Substitutions in a nanobody against bacterial acylphosphatase

The target is a bacterial acylphosphatase: MIRKHVIVQGHVQGVGFRYYTRGKAERWGLTGYVHNLPDGSVEVEIEGEQAAVARMLAWLQTGPSSAVVAQTRVKDVPVTGESRFSVIH

The starting nanobody, numbered sequentially like the target, is: QVQLVETGGGSVQAGDSLTLSCAASERIDRLLTIGWYRQVPGKEREPVAALIIIYDSANYADSVEGRFTISRDNAKNTMYLRMSSLKPEDTAVYYCAALYRPNRGTPTLYWGQGTQVTVSS

Computed backbone of the complex, before any changes:
Amino acid sequence: MIRKHVIVQGHVQGVGFRYYTRGKAERWGLTGYVHNLPDGSVEVEIEGEQAAVARMLAWLQTGPSSAVVAQTRVKDVPVTGESRFSVIH
Amino acid sequence: QVQLVETGGGSVQAGDSLTLSCAASERIDRLLTIGWYRQVPGKEREPVAALIIIYDSANYADSVEGRFTISRDNAKNTMYLRMSSLKPEDTAVYYCAALYRPNRGTPTLYWGQGTQVTVSS
């Protein structure tokens, strides 16, 4: 089990990004949260098996078709044992 | 639960400075992201500034970048928004917020009661 903190930069708010991210997390068995930031970026934490986390990190490079992801910043963080994936409003 | 209490709102003139404070019932270094939002009547609450605790890095809306500074004082369990070069369009109710994950719980965004800032031209 590993956990990553990710900042997703680009045209990523107002395009359903947070809800698509929750859908992928649920499908791939990941927990964590997604949260919009004031500068238009999106903050994501994901926790799970290494292969599932890697799959989500790869998807976050592009996001849904309505988004334009310019870059991501990734940092390892301690696992928390969270039981679900939450959209933070 | 995290309780948040804003102070420091008021009426000022365009060009003035004002500092808002937000006292937290939880240690600031145990929070995930702290921030400030504002709301004009009839509009959605919008994010203004955030501080991502693990990076100690600030994040700002374009409309306030360069004029506003978010900060914290861990010893006082207090976060701040220093607002300079205030404009009439900054008039709003300002809310502090904190994203907090209690032990193995779901991260939740907690809100203060809000404080009014009025900027006259």
């Amino acid at each position: 089990m590993i956990r990553k903190h990710v900042i997703v930069q680009g045209h990523v708010q107002g395009v359903g990004f947070r809800y698509y991210t929750r859908g992928k997390a649920e499908r791939w068995g990941l927990t964590g949260y997604v949260h919009n930031l004031p500068d238009g970026s999106v903050e994501v934490e994901i926790e799970g098996e290494q292969a599932a986390v890697a799959r989500m990190l790869a998807w976050l490079q592009t996001g849904p078709s309505s988004a334009v992801v310019a870059q991501t910043r990734v940092k390892d963080v301690p696992v928390t044992g969270e039981s679900r994936f939450s959209v933070i409003h | 639960q995290v309780q948040l209490v804003e102070t420091g709102g008021g009426s000022v003139q365009a060009g003035d400075s004002l500092t808002l404070s937000c006292a937290a019932s939880e240690r600031i270094d145990r929070l995930l992201t702290i921030g400030w939002y504002r709301q004009v009547p009839g509009k959605e609450r919008e994010p203004v500034a955030a501080l991502i605790i693990i990076y100690d890095s600030a994040n700002y809306a374009d409309s306030v970048e360069g004029r506003f500074t978010i900060s914290r004082d861990n010893a006082k369990n207090t976060m701040y928004l220093r607002m300079s070069s205030l404009k009439p369009e900054d008039t709003a109710v300002y809310y502090c917020a904190a994203l907090y994950r209690p032990n193995r719980g779901t991260p939740t965004l907690y809100w203060g009661q809000g404080t009014q800032v009025t900027v006259s031209s």

All structures and outcomes described here are computational predictions, not laboratory measurements.

Trial 1 makes Asn59His in the binder's CDR2, and the variant is predicted to bind better. Asparagine lay against target Leu37, Pro38 and Asp39. Histidine gives up Pro38 and a hydrogen bond to the Asp39 backbone, but still bonds to that residue's side chain and reaches target Ile7. Binder Ile52 also gains target His5 and Ile7, so broader packing may explain the improvement. His59 is carried forward.

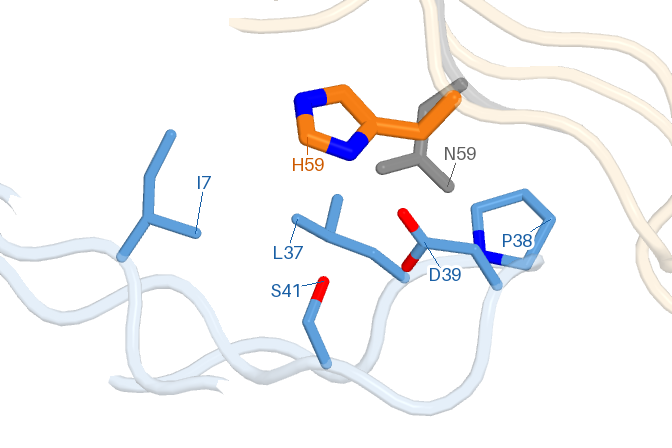
Asn59His, with the old side chain gray, the new one orange, and target residues including Ile7, Leu37 and Asp39 blue. Dashes in these pictures mark polar contacts in a single prediction; some don't hold up in repeat predictions, and the text doesn't count them.

Trial 2, Ile52Val/Tyr55Ser in CDR2, is predicted to bind better. The shorter valine trades target His5 and Ile7 for Leu37 and Glu43. Serine loses the tyrosine's packing and its hydrogen bonds to target His5, while binder Thr33 and Leu99 gain target His35. The interface may settle differently, but neither substitution can be credited alone. Both are kept.

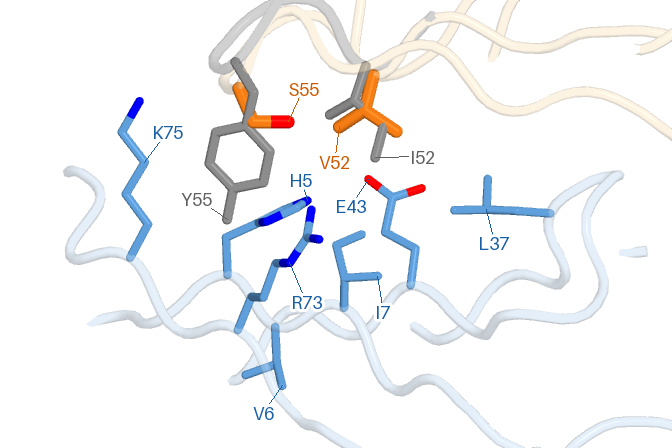
Ile52Val/Tyr55Ser near target His5, Ile7, Leu37, Glu43 and Lys75.

In trial 3, Ile54Pro in CDR2 makes predicted binding worse. Proline retains the contact with target His5 and the backbone hydrogen bond to Lys75, but no longer reaches Val77. Isoleucine's longer nonpolar side chain probably covers this patch better, and it stays.

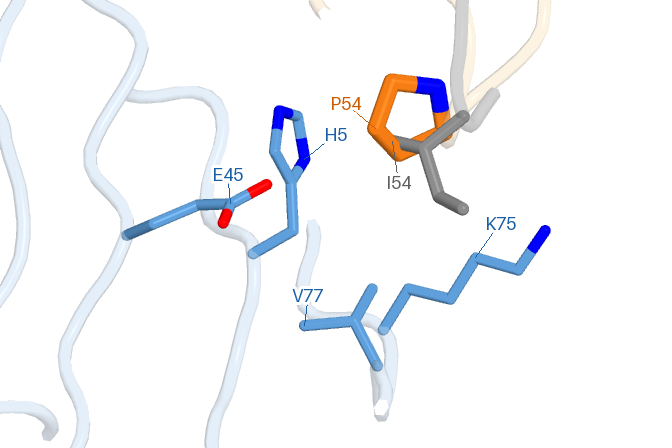
Ile54Pro beside target His5, Lys75 and Val77.

Trial 4 introduces Thr33Val in CDR1, which is predicted to bind far worse. Threonine hydrogen-bonds to target Glu43 and rests against His35, whereas the variant cannot be placed reliably. Valine is similar in size but has no hydroxyl, suggesting that the hydrogen bond matters.

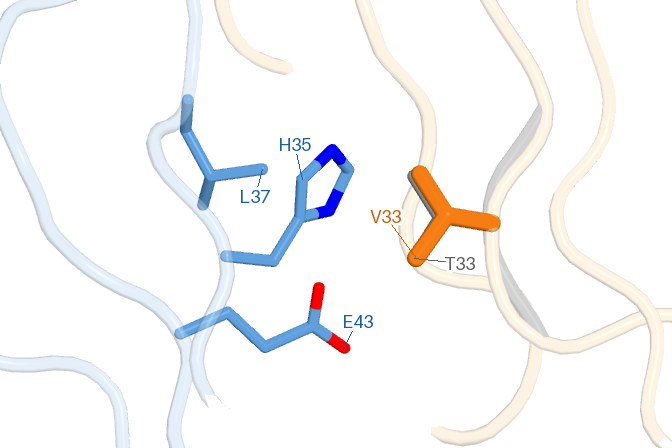
Thr33Val laid onto the earlier design's pose, with target His35, Leu37 and Glu43.

With Ile54Thr/His59Asn in CDR2, trial 5 is predicted to bind much worse. Thr54 loses target Val77 and only grazes His5 and Lys75. Asn59 touches target Leu37, Pro38 and Asp39 but lacks the histidine's hydrogen bond. Either loss could contribute, and neither substitution is kept.

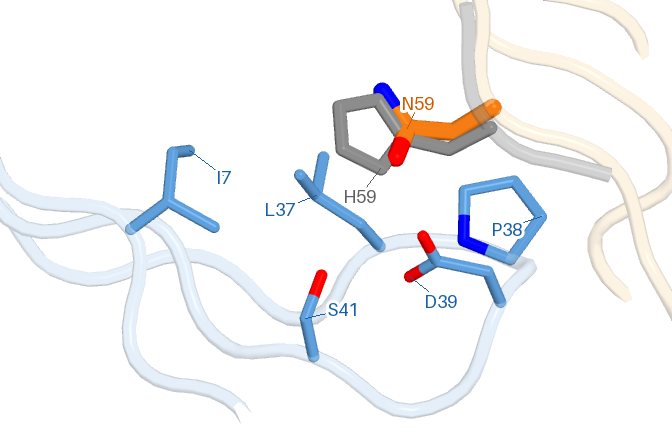
His59Asn among target Ile7, Leu37, Pro38 and Asp39.

Trial 6, Val52Tyr/Pro107Tyr in CDR2 and CDR3, is predicted to bind far worse. Valine sat against target Leu37 and Glu43, and proline against target Tyr33 and Glu82. The large rings may not fit, but without a dependable model of the complex, the cause remains uncertain.

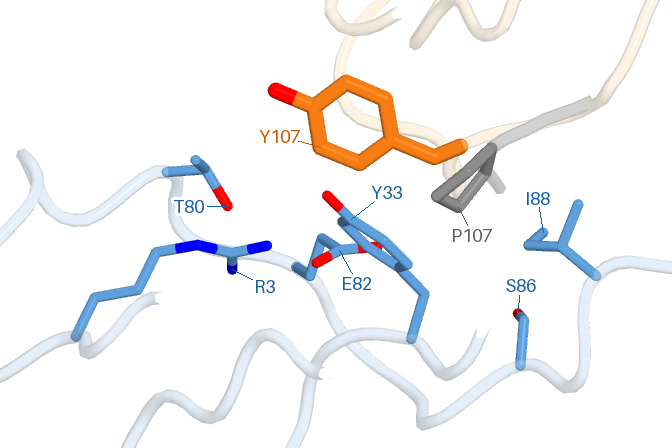
Pro107Tyr near target Tyr33, Glu82 and Ile88.

Trial 7 makes His59Asp in CDR2, and predicted binding is far worse. Histidine lay against target Leu37 and hydrogen-bonded to Asp39. No trustworthy arrangement emerges for the variant, though repulsion between the new carboxylate and target Asp39 is a plausible cause.

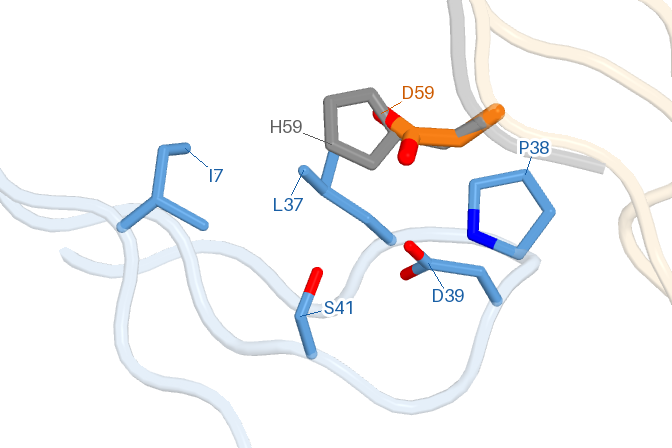
His59Asp beside target Leu37, Pro38 and Asp39.

In trial 8, the CDR3 variant Leu109Gly is predicted to bind worse. Leucine only brushes target His89 at this stage, and glycine makes no lasting contact. Elsewhere, binder Leu99 loses target Tyr33 and binder Pro107 loses target Glu82, so the flexible glycine may loosen the whole loop.

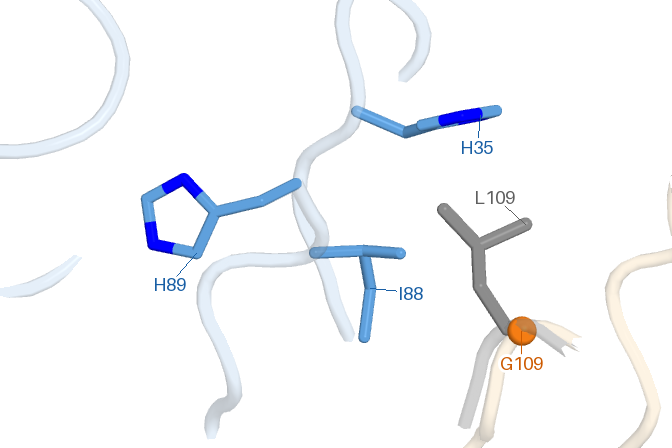
Leu109Gly with target His35, Ile88 and His89.

Trial 9, Thr33Pro in CDR1, is predicted to bind much worse. Proline touches target Glu43 but cannot donate a hydrogen bond, and both it and binder Leu99 lose contact with target His35. The missing hydroxyl is again a likely cause, perhaps along with backbone strain.

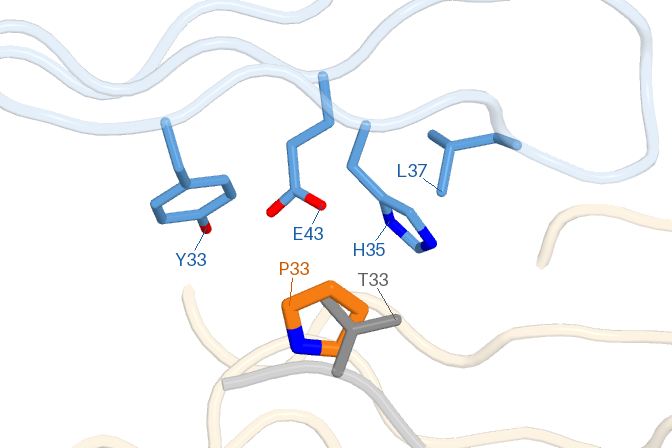
Thr33Pro near target Tyr33, His35 and Glu43.

Trial 10 brings Ser55Trp into CDR2, and the design is predicted to bind better. Serine scarcely reached target His5 and Lys75. Tryptophan hydrogen-bonds to His5 and spreads across target Ile7, Arg73, Val74 and Lys75. Covering these strands with a broad ring appears to outweigh the packing lost elsewhere at target His35 and Glu43. Trp55 joins Val52 and His59 in the best design so far.

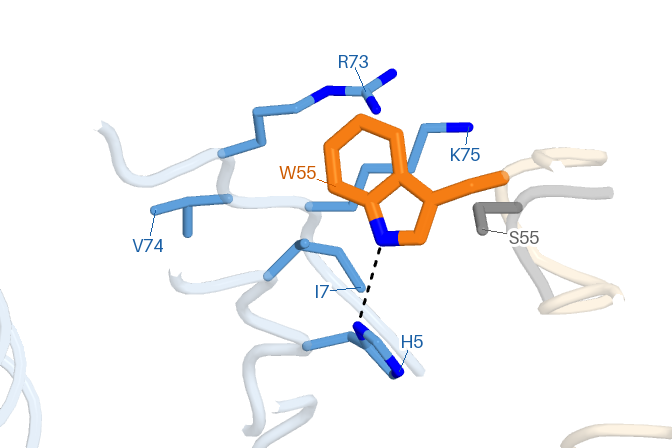
Ser55Trp with target His5, Ile7, Arg73, Val74 and Lys75.

In trial 11, Leu99Met in CDR3 leaves predicted binding about the same. Both side chains lie against target Tyr33 and Ile88, suggesting that either nonpolar shape suits this patch. Leucine is retained.

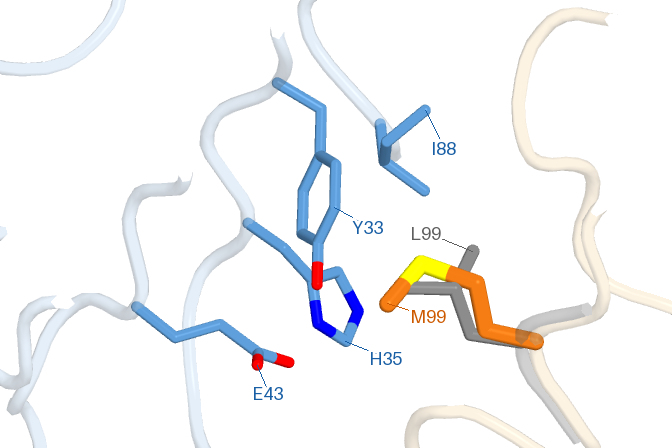
Leu99Met beside target Tyr33 and Ile88.

Trial 12, Ser57Asp in CDR2, is predicted to bind about as well as the best design so far. A glancing contact with target Arg73 becomes a salt bridge, whose benefit may be offset by the cost of drawing charges out of water. Serine stays.

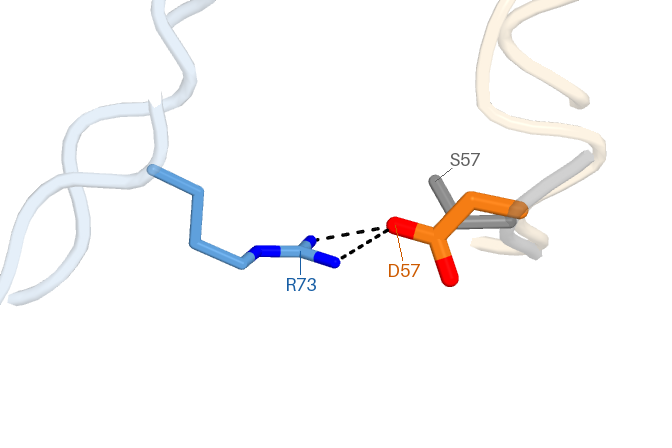
Ser57Asp and target Arg73.

Trial 13 makes Arg104Asn in CDR3, with little change in predicted binding. Each residue only skims target Thr80, so this position probably contributes little. The substitution is not kept.

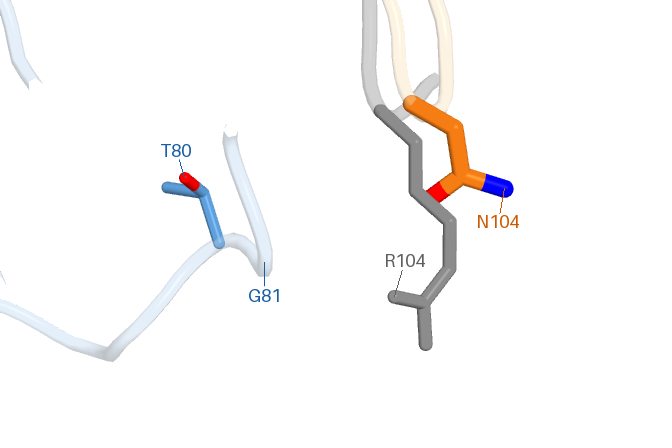
Arg104Asn near target Thr80 and Gly81.

With Arg101Ser in CDR3, trial 14 is predicted to bind about equally well. Arginine touches target Thr80 and forms salt bridges with Glu45 and Glu82, but also sits near the positive target Arg3. Serine has no persistent contact, so the lost attraction and relieved repulsion may roughly cancel. Arg101 remains.

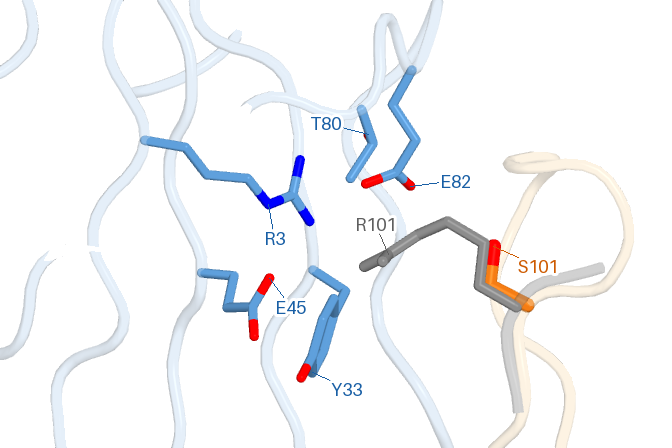
Arg101Ser among target Arg3, Glu45, Thr80 and Glu82.

Trial 15, Thr33Ile in CDR1, is predicted to bind worse. Isoleucine leans on target Glu43 where threonine made a hydrogen bond. A nonpolar side chain is probably a poor partner for that carboxylate, though the contacts do not explain why the penalty is milder than with valine.

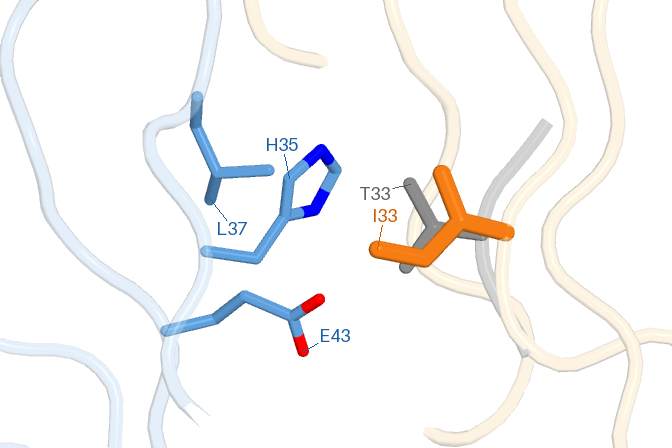
Thr33Ile beside target His35, Leu37 and Glu43.

In trial 16, Val52Lys/Trp55Met in CDR2 makes predicted binding far worse. Valine touched target Leu37 and tryptophan covered the strands around target His5 and Arg73, but the variant has no reliable placement. A long, charged side chain in valine's space, the loss of the ring, or both could be responsible.

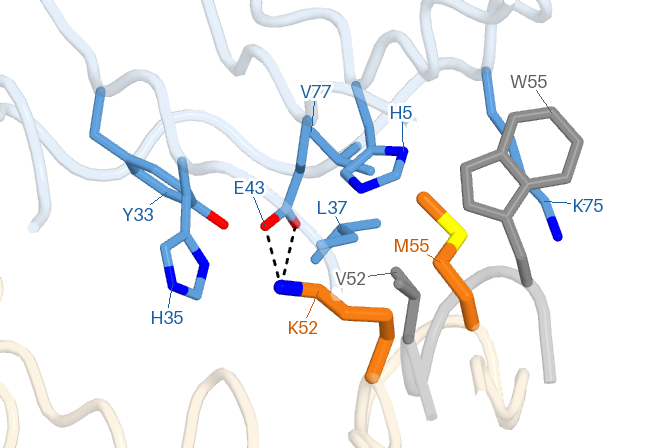
Val52Lys/Trp55Met with target His5, Leu37, Glu43 and Lys75.

Trial 17 introduces Leu99Glu in CDR3, which is predicted to bind much worse. Glutamate keeps target Ile88 and gains a hydrogen bond to His35, but leaves Tyr33 and approaches the negative Glu43. Binder Pro107 also loses target Glu82. Since methionine was tolerated here, the charge is the likely problem.

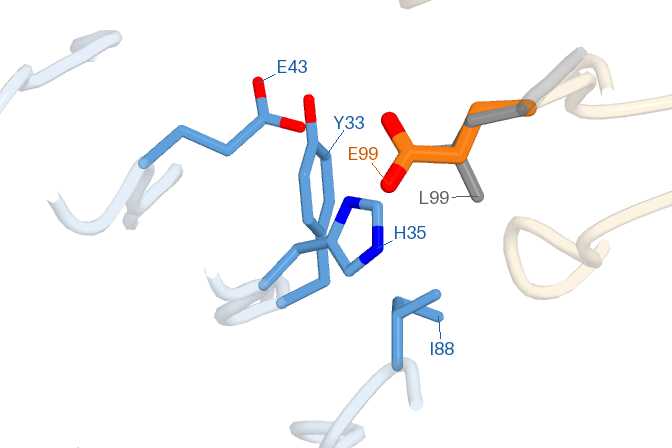
Leu99Glu near target Tyr33, His35, Glu43 and Ile88.

The best design overall comes from trial 10. It differs from the start by Ile52Val/Tyr55Trp/Asn59His and is predicted to bind far better. Its sequence is: QVQLVETGGGSVQAGDSLTLSCAASERIDRLLTIGWYRQVPGKEREPVAALVIIWDSAHYADSVEGRFTISRDNAKNTMYLRMSSLKPEDTAVYYCAALYRPNRGTPTLYWGQGTQVTVSS

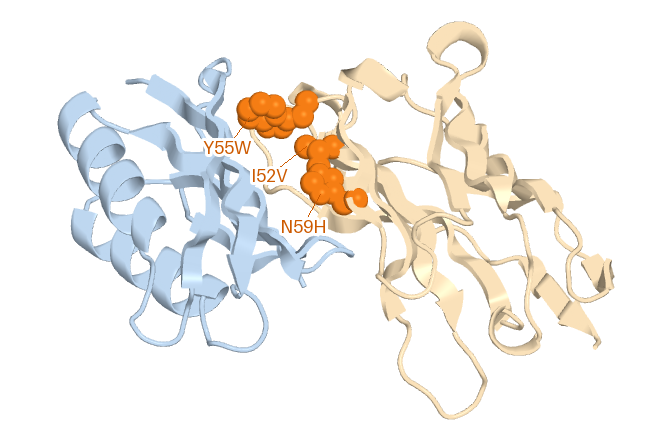
The final complex, with the target pale blue, the binder pale orange and the Ile52Val/Tyr55Trp/Asn59His side chains as orange spheres.

The predictions favor a binder that covers the target's strands and the loop at Asp39 with close packing and well-placed hydrogen bonds. In CDR2, that means tryptophan at 55 across target His5, Ile7 and Arg73 to Lys75, histidine at 59 bonding to target Asp39, and isoleucine at 54 reaching target Val77. A compact valine at 52 appears to suit target Leu37, although that position was never changed alone. In CDR1, they favor threonine at 33, with its hydroxyl on target Glu43. In CDR3, they favor leucine or methionine at 99 against target Tyr33 and Ile88, and leucine over glycine at 109.

Binder positions 57, 101 and 104 tolerate the substitutions tried, and adding or removing salt bridges makes little predicted difference. The predictions disfavor acidic residues at 59 and 99, where they face target carboxylates, the loss of the hydroxyl at 33, proline at 54 and, less certainly, bulky or charged residues at 52.